# What an acyl carrier protein asks of a nanobody: swaps around S33

S33 is the residue to watch on this target. The target is the acyl carrier protein from Campylobacter, and S33 is the serine where such proteins carry their phosphopantetheine arm. Around it lie two acids, D32 and D35, a greasy L34, and a helix that offers M37, A38, A41 and E44. R15 adds a positive charge nearby. A binder here has to satisfy charge and grease side by side.

The target, as modelled: MNTQELKELFKAIEREDIKESDTELLSSGKIDSLDIMALVAAIEKHFHQALKAEFIKAENFESFKSIQAMIKEAFGK

The binder is a nanobody, a single antibody domain that usually grips its target with three loops, CDR1, CDR2 and CDR3. Its starting sequence: QVQLVESGGGLVQAGGSLRLSCAASGYTLSRYTTGWYRQAPGKERELVAGILYDGSYIYYADSVKGRFTISRDNAKNTVYLQMNSLKPEDTAVYYCAAKRNGPNGKTYWGQGTQVTVSS

A model of the two together, with the target as the first chain:
């Protein structure tokens, strides 16, 4: 998943305020577990495929880079 | 402002069931993504079940899948957690949380309700 696609997912969950350059998203409190749940829902809708719960952990949601790496590992995309 | 009140906690034997309720006031829950968190002594608070604001997506932690069911009654402005096949490891304070989608980022929390599962 490329950066523009991920921006669209954040837009779909009404978090257009989250920028590509942001880091420590969860650690800083800019997002929380409920934001992660919404993003996971958007990701699963995008791929028409479930994200295994083993991937839903804090370190995978700290930046665009970590989210993209998780998606590549989970879906090969 | 959103106010959340949990109820339904208590002491139960392993294998038993409990139903937690989270009553909301101030705002309509159907505009909020809601979830149940739990925190055992010495552990981090974890999300165990969540339901998206429009009801289109439900999350369960692996440790509770098949045993816990989250649901919402918009007419009663209440979110439920049905907990079946309870285990001693489910012992924790359970918190209801609600968050409106959007940039405000604020999560509202209930006071918590204790669940204790005896062997």
């Amino acid at each position: 998943m490329n950066t523009q696609e991920l921006k669209e997912l954040f837009k779909a969950i009404e978090r257009e305020d989250i920028k590509e350059s942001d880091t420590e998203l969860l650690s800083s409190g800019k997002i929380d577990s409920l934001d992660i749940m919404a993003l996971v829902a958007a990701i699963e809708k995008h791929f028409h495929q479930a994200l295994k719960a083993e991937f839903i952990k804090a370190e995978n949601f700290e930046s665009f880079k970590s989210i993209q790496a998780m998606i590549k590992e989970a879906f090969g995309k | 402002q959103v106010q959340l009140v949990e109820s339904g906690g208590g002491l139960v034997q392993a294998g038993g069931s409990l139903r937690l309720s989270c009553a909301a006031s101030g705002y309509t829950l159907s505009r909020y993504t809601t979830g149940w968190y739990r925190q055992a002594p010495g552990k981090e608070r974890e999300l165990v079940a969540g339901i998206l604001y429009d009801g289109s997506y439900i999350y369960y932690a692996d440790s509770v899948k098949g045993r816990f069911t989250i649901s919402r009654d918009n007419a009663k402005n209440t979110v439920y957690l049905q907990m079946n096949s309870l285990k001693p490891e489910d012992t924790a304070v359970y918190y209801c949380a609600a968050k409106r989608n959007g940039p405000n980022g604020k999560t509202y929390w209930g006071q918590g309700t204790q669940v204790t599962v005896s062997s």

Residues are numbered straight along each chain, not by an antibody scheme. Nobody has measured binding here: every structure and every outcome below comes from a structure prediction model.

In the starting model, K99 in CDR3 forms salt bridges with the target's D32 and D35, while T107 hydrogen-bonds to D32. Framework residues Y37 and L47 pack against S33 and L34. From CDR2, L52, Y57 and Y59 cover the helix around M37. Each mutant below is built from the best design so far and compared with it; its swaps are kept only if it does better.

## G35L/G50K/P103A

Can two glycines take on side chains while a CDR3 proline shrinks? G35 in CDR1 grazes the target's L34, G50 in CDR2 grazes M37, and P103 sits at the edge of E14, R15 and D17.

The mutant scores far below the starting design, which remains the best design so far. The model settles on no trustworthy arrangement, so the new contacts are unknown. Leucine and lysine both add bulk where glycine had none, which may be part of the trouble, but three swaps at once leave the blame unassigned.

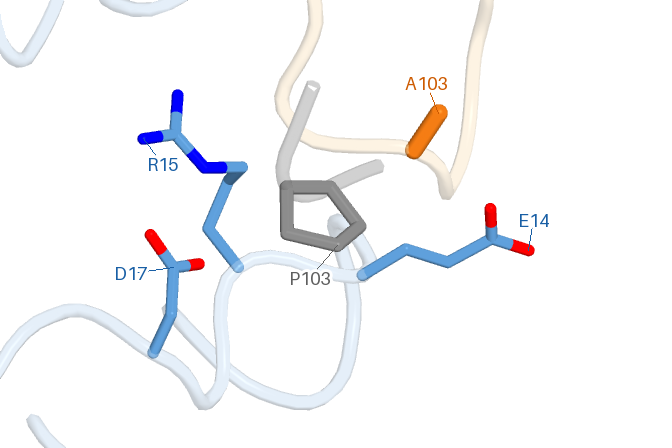
P103A with the mutant laid onto the earlier design's pose, near the target's E14, R15 and D17; the old side chain is gray, the new one orange and the target's residues blue. Here and below, any dashes link polar atoms that lie close in one sampled model; a bond that most other predictions lack is treated as absent in the text.

## G50E/K99R/G102K

What if CDR2 gains an acid, K99 becomes the other common basic residue, and CDR3 gains a lysine? G50 only brushes M37. K99 holds D32 and D35 and packs against L34, with R15's like charge close by. G102 skims I13, E14 and R15.

This mutant is a far poorer predicted binder. Again there is no reliable pose to read. A lysine at 102 would bring positive charge near R15, a possible cost, though the other two swaps could matter as much.

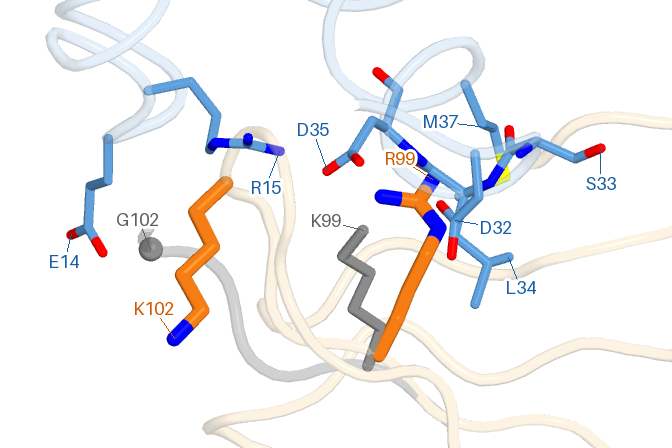
K99R and G102K with the mutant laid onto the earlier design's pose, among target residues including E14, R15, D32 and D35.

## Y57R

Could an arginine replace the tyrosine at the centre of CDR2's contact? Y57 packs against M37, A41 and E44 of the target, and arginine might seem a natural partner for E44's negative charge.

The modelled interface deteriorates. With one swap, the loss belongs to this position, even though the predicted pose is too uncertain to show where R57 goes. A plausible reading is that M37 and A41 prefer an aromatic ring to a charged chain, and that any attraction to E44 doesn't make up for it.

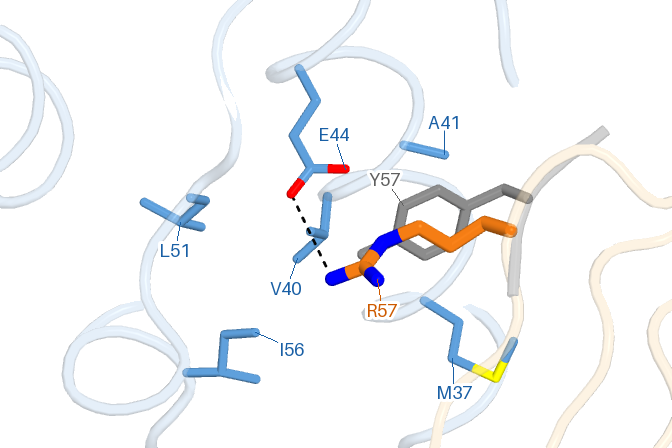
Y57R in CDR2, with the target's M37, V40, A41 and E44 among the residues drawn.

## T34A/G35S/Y57D

And if position 57 carries the opposite charge, alongside two small changes in CDR1? T34 and G35 each make only slight contact with L34, while Y57 covers M37, A41 and E44.

The mutant is predicted to bind far more weakly. No dependable pose emerges, so its contacts can't be described. An aspartate near E44 would place like charges together and give up the ring, which probably hurts, but the CDR1 swaps came along too.

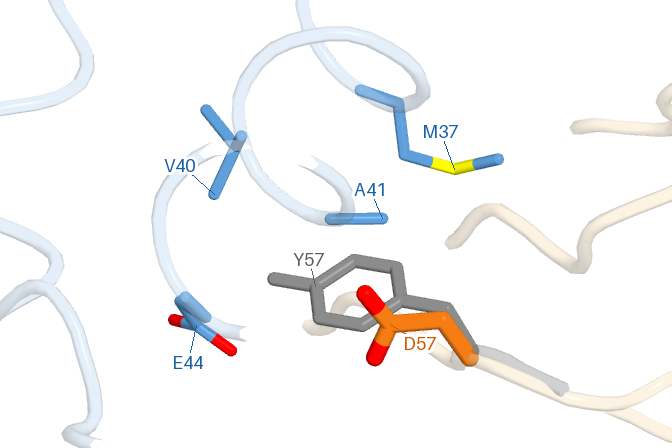
Y57D with the mutant laid onto the earlier design's pose, near the target's M37, V40, A41 and E44.

## T33V/L52Y/A98L

Would a greasier set of side chains suit the greasy part of the site? T33 in CDR1 packs on L34, L52 in CDR2 packs on M37 and A38, and A98 at the start of CDR3 just reaches L34.

It is expected to be a weaker binder than the best design so far. The model is unsure how this mutant docks. Larger side chains at 52 and 98 may crowd the site, and valine costs position 33 its polar group; the trial can't separate these.

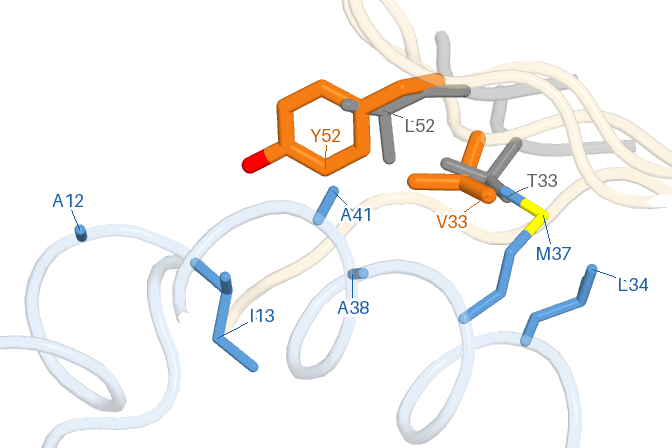
T33V and L52Y, with target residues including L34, M37, A38 and A41.

## G50P/I51L/Y57W

If position 57 wants an aromatic ring, will a bigger one do? Here Y57 becomes tryptophan, while its CDR2 neighbours G50 and I51, both lightly touching M37, become proline and leucine.

The mutant scores below the best design so far. Its pose can't be trusted, so whether W57 still reaches M37, A41 and E44 is unknown. Proline is rigid where glycine is flexible, and that alone might disturb CDR2, so this is weak evidence against tryptophan itself.

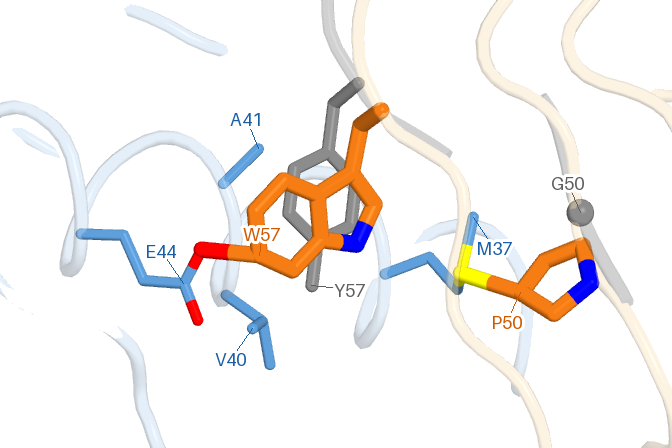
G50P and Y57W in CDR2, near the target's M37, V40, A41 and E44.

## G102S

What does one small polar side chain do at the tip of CDR3? G102 has light contact with the target's I13, E14 and R15.

Almost nothing changes: the mutant scores level with the best design so far, and the swap isn't carried forward. S102 still skims E14 and R15 but no longer reaches I13. Serine is small, which likely explains why the site tolerates it.

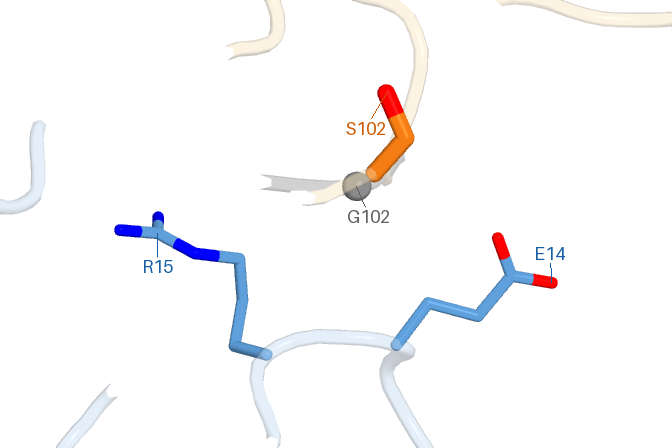
G102S in CDR3, beside the target's E14 and R15.

## T34D/G105S

Can the edges of the interface be altered freely? T34 in CDR1 only grazes L34, and G105 in CDR3 has no steady contact with the target.

The prediction hardly moves, and the design to beat is the same as before. D34 still grazes L34, and S105 still touches nothing steadily. Neither position had much contact to lose, which fits the flat result.

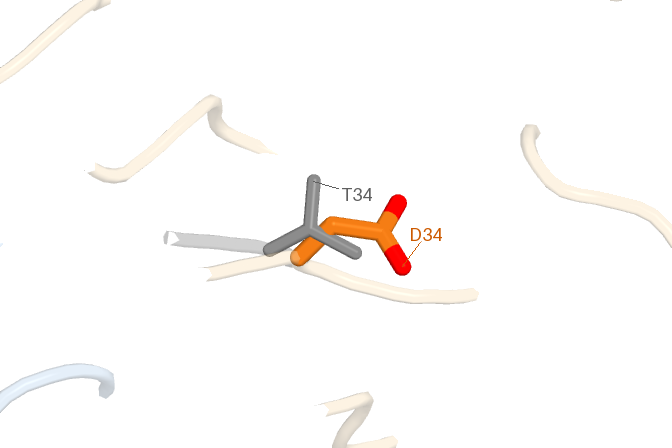
T34D in CDR1, where no target residue is close enough to be drawn.

## A97Y/K99R

Could a tyrosine at 97 add contact beside a swapped basic residue at 99? A97 slightly touches L34. K99 makes the salt bridges to D32 and D35 and packs on L34.

The mutant is a poorer predicted binder. Without a confident model, nothing can be said about what Y97 or R99 touches. Tyrosine is much bulkier than alanine and may not fit next to L34, but the K99R swap shares the suspicion.

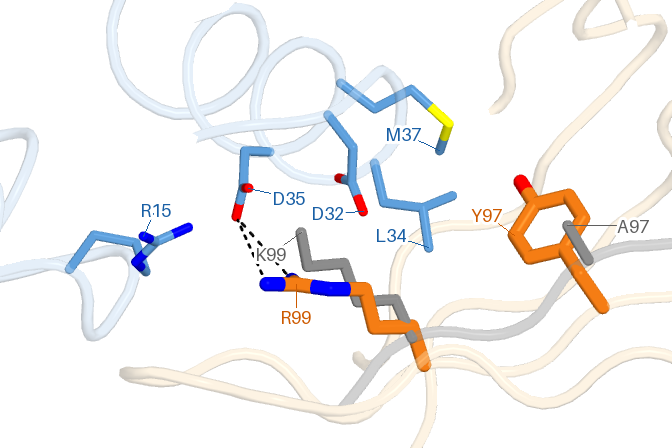
A97Y and K99R in CDR3, with the target's R15, D32, L34, D35 and M37.

## G102A/G105A

What if both CDR3 glycines gain the smallest possible side chain? G102 skims I13, E14 and R15; G105 contacts nothing steadily.

The modelled interface improves, and both alanines are carried forward. A102 stays lightly against E14 and R15, and A105 remains clear of the target. Elsewhere, the binder's Y37 gains a hydrogen bond to S33, while K99 keeps both salt bridges but no longer packs against D35. These modest shifts don't clearly explain the gain, and the two swaps weren't separated.

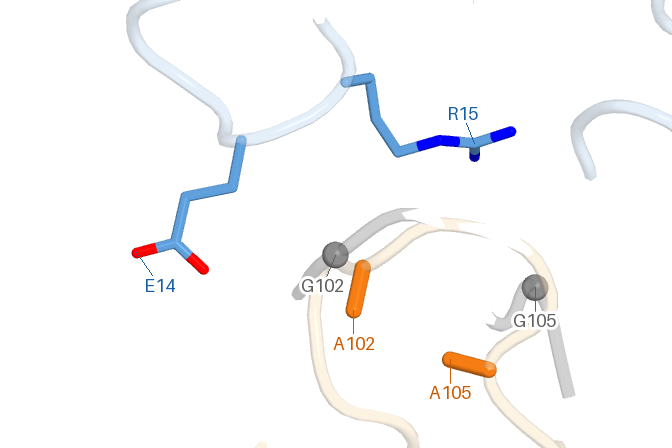
G102A and G105A in CDR3, with the target's E14 and R15.

## Y59L/N101D

Can leucine do the work of an aromatic residue in CDR2 while CDR3 takes on an acid? Y59 packs on M37, and N101 lightly touches I13, E14 and A38.

The mutant scores far below the best design so far. The predicted complex is too uncertain to give contacts. D101 would bring a negative charge towards E14, and L59 lacks a ring; either could be costly, and the pair can't be untangled.

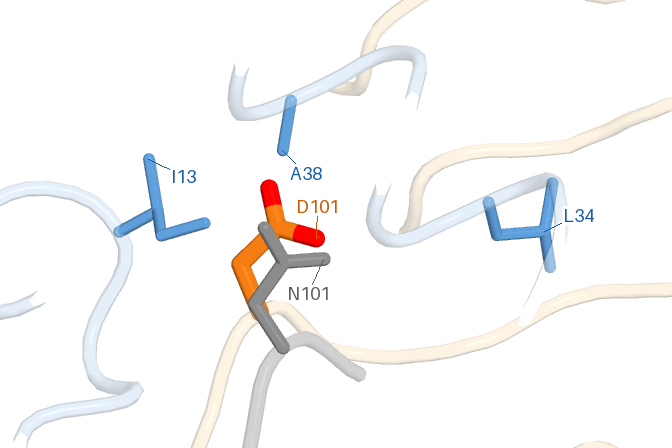
N101D in CDR3, near the target's I13, L34 and A38.

## T33L/S56G/K99R

How about a larger greasy residue facing L34, with a trimmed S56 and arginine at 99? T33 packs on L34, S56 has no steady contact, and K99 bridges to D32 and D35.

It is expected to be a far weaker binder. The model offers no firm pose. Leucine removes the polar group at 33, as valine did earlier, which may count against both, yet neither swap has been tested alone.

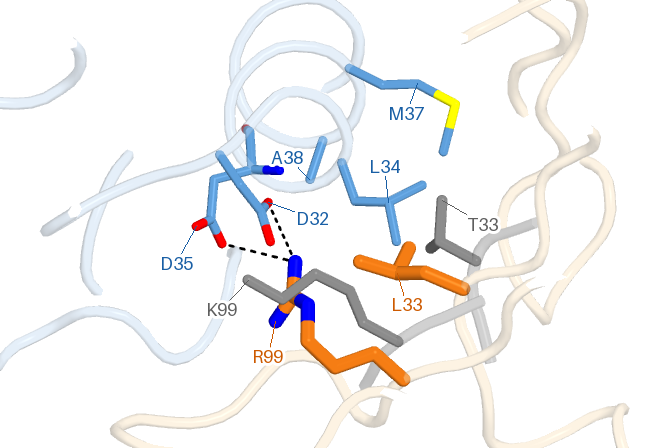
T33L and K99R, with the target's D32, L34, D35, M37 and A38.

## T33Y/L52M/A102Y

Is there room for two new tyrosines, one in CDR1 and one in CDR3, with methionine in CDR2? T33 packs on L34, L52 packs on M37 and A38, and A102 brushes E14 and R15.

The mutant is predicted to bind far more weakly, and its docking is unresolved. Crowding is the likeliest suspect, since tyrosine is far larger than either threonine or alanine, but no single swap can be held responsible.

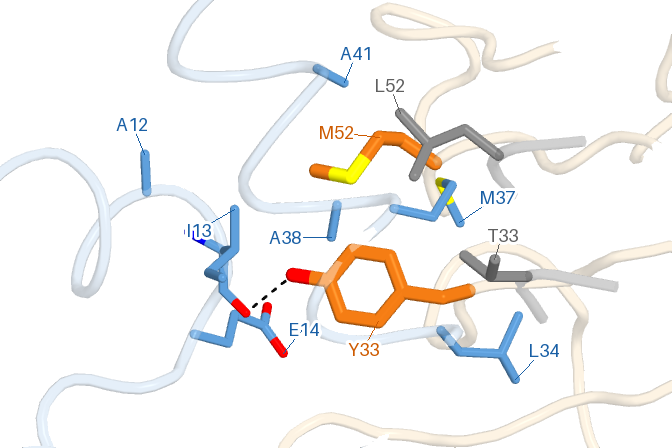
T33Y and L52M, with target residues including I13, L34, M37 and A38.

## L52I/Y57V/Y59V

Does CDR2 need its rings, or will compact greasy residues serve? L52 packs on M37 and A38, Y57 on M37, A41 and E44, and Y59 on M37.

The modelled interface deteriorates. No clear pose comes out. Valine is smaller than tyrosine and has no ring, so the helix probably loses cover at two places, though L52I may contribute.

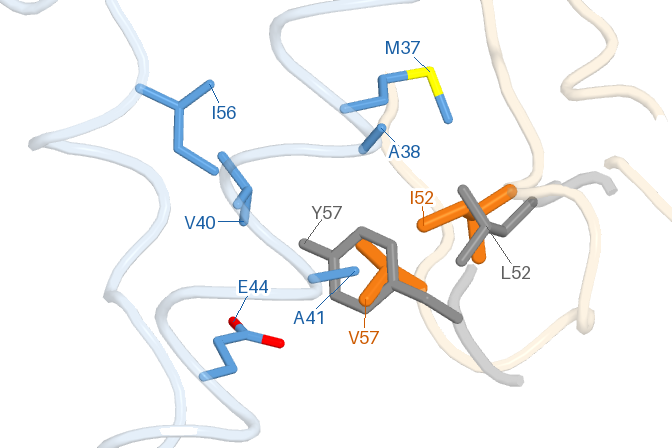
L52I and Y57V in CDR2, with target residues including M37, A38, A41 and E44.

## Y57L/A97W/K99Y

What happens when position 99 gives up its charge altogether? K99 has salt bridges to D32 and D35 and packs on L34. In the same mutant, Y57, which covers M37, A41 and E44, becomes leucine, and A97, barely in reach of L34, becomes tryptophan.

This is a far poorer predicted binder, with no pose worth interpreting. A tyrosine can't replace lysine's positive charge opposite two acids, a probable cost, but the other swaps are drastic too.

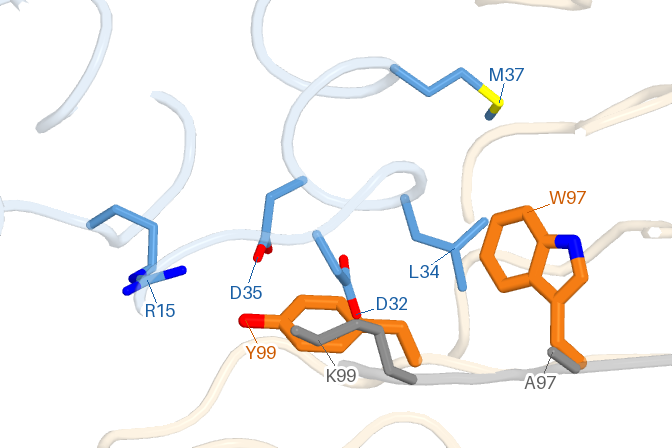
A97W and K99Y with the mutant laid onto the earlier design's pose, among the target's R15, D32, L34, D35 and M37.

## K99R

Taken alone, is arginine as good as lysine opposite D32 and D35? K99 bridges to both acids and packs against D32 and L34, with R15 close by.

The mutant scores below the best design so far. This time the contacts are readable: R99 keeps both salt bridges and still sits near R15, but its packing on D32 and L34 is gone. Charge alone seems not to be enough; the bulkier arginine appears to fit less snugly.

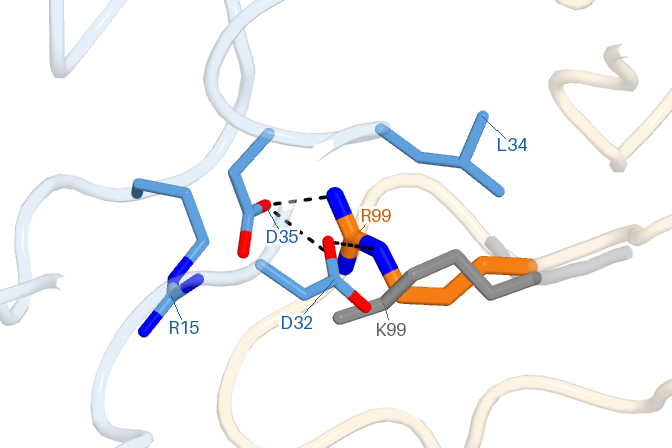
K99R in CDR3, with the target's R15, D32, L34 and D35.

## T33N

And what of a compact, fully polar residue at 33? T33 packs on L34.

The modelled interface improves by a wide margin, so N33 joins the two alanines. N33 packs on M37 instead of L34, and the binder's N101 now packs firmly on I13 and E14. The hydrogen bond from Y37 to S33 disappears, so the gain doesn't depend on it. Asparagine is polar without being bulky, which may suit this spot better than the valine, leucine or tyrosine seen in earlier combinations.

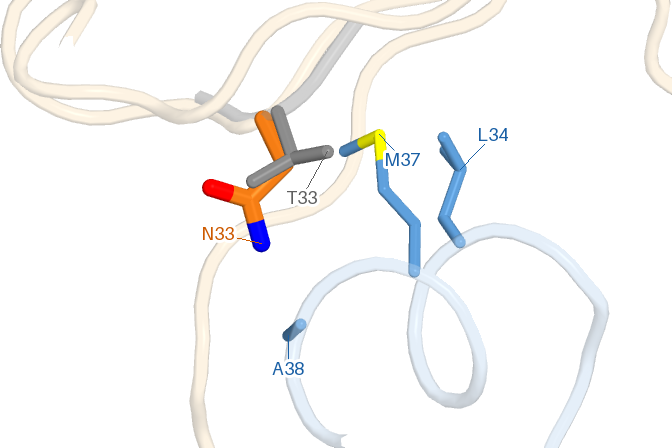
T33N in CDR1, with the target's L34, M37 and A38.

## A102V

Can the alanine at 102 grow a little? A102 lightly touches E14 and R15.

The mutant is expected to be a far weaker binder. V102 touches the same two residues as lightly as before, but in CDR2 Y59 loses its packing on I56. Valine's extra bulk is the only change made, so limited room at 102 is a reasonable inference.

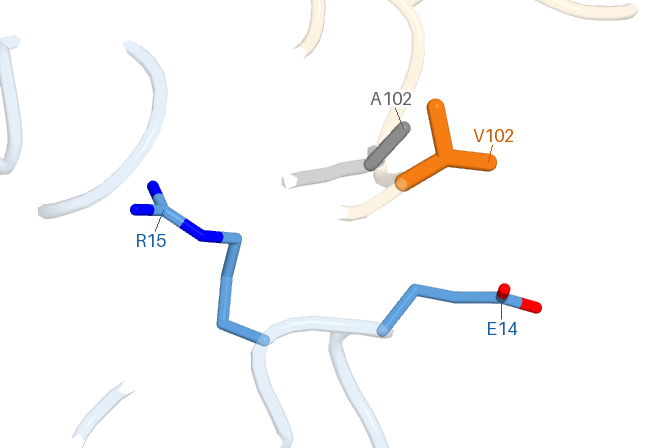
A102V in CDR3, beside the target's E14 and R15.

## L29I/I58T/Y59F

Does Y59 need its hydroxyl? It packs on M37 and I56. The same mutant changes L29 in CDR1 and I58 in CDR2, neither in steady contact with the target.

The mutant scores above the best design so far, and all three swaps are kept. F59 still packs on M37 and I56, while I29 and T58 remain out of contact. Y37 regains its hydrogen bond to S33, though Y37 and L47 both stop packing on L34. Phenylalanine suits greasy neighbours, a likely help, but the other two swaps may share the credit.

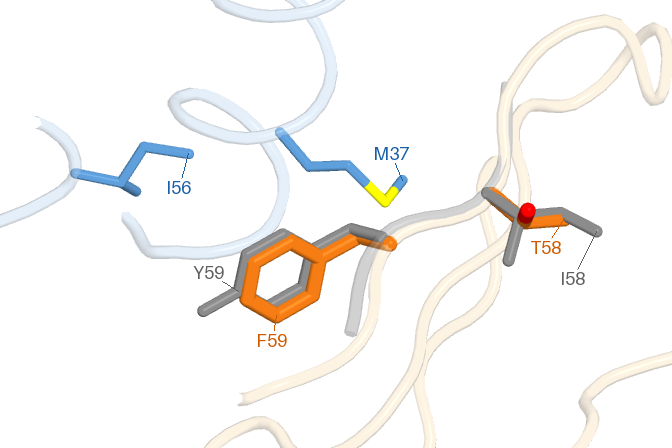
I58T and Y59F in CDR2, with the target's M37 and I56.

## The final design

This mutant is the overall best. It differs from the start by L29I, T33N, I58T, Y59F, G102A and G105A, and is predicted to bind far more tightly than the starting design, with a confident modelled interface. Its sequence: QVQLVESGGGLVQAGGSLRLSCAASGYTISRYNTGWYRQAPGKERELVAGILYDGSYTFYADSVKGRFTISRDNAKNTVYLQMNSLKPEDTAVYYCAAKRNAPNAKTYWGQGTQVTVSS

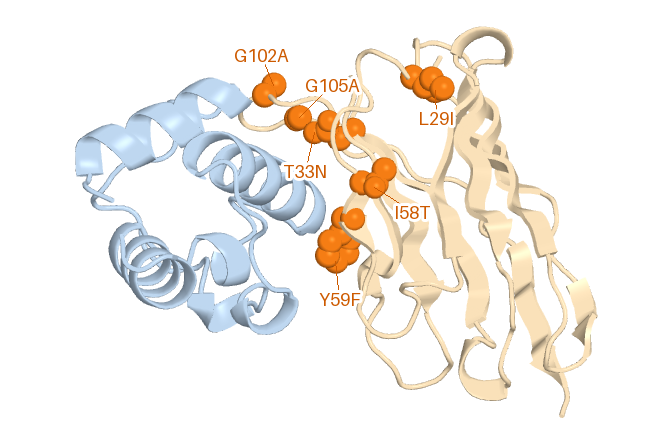
The whole final complex, with the target in pale blue, the binder in pale orange, and the side chains that differ from the start as orange spheres.

## What this target wants from a binder

Opposite D32 and D35, the predictions favor a lysine at 99. Arginine alone does worse despite keeping the salt bridges, so both charge and fit seem to matter.

Over the helix, they favor aromatic residues at 57 and 59. Y57 covers M37, A41 and E44, and arginine there is a loss on its own; aspartate, tryptophan, valine and leucine appear only in losing combinations. At 59, phenylalanine comes with a gain, while leucine and valine come with losses, always in company. L52 packs nearby, and no mutant replacing it does better, though none tests it alone.

Position 33 favors asparagine, the clearest single gain. Position 102 favors something small: alanine arrives with an improvement, serine changes little, and valine alone costs a lot. N101 is best left uncharged near E14, a tentative lesson from one double mutant.

The predictions also advise against bulk at G50 and A97, with the caution that every such swap was bundled with others. A sound plan is to keep the lysine, keep the rings, stay compact and polar at 33, and leave CDR3's tip small.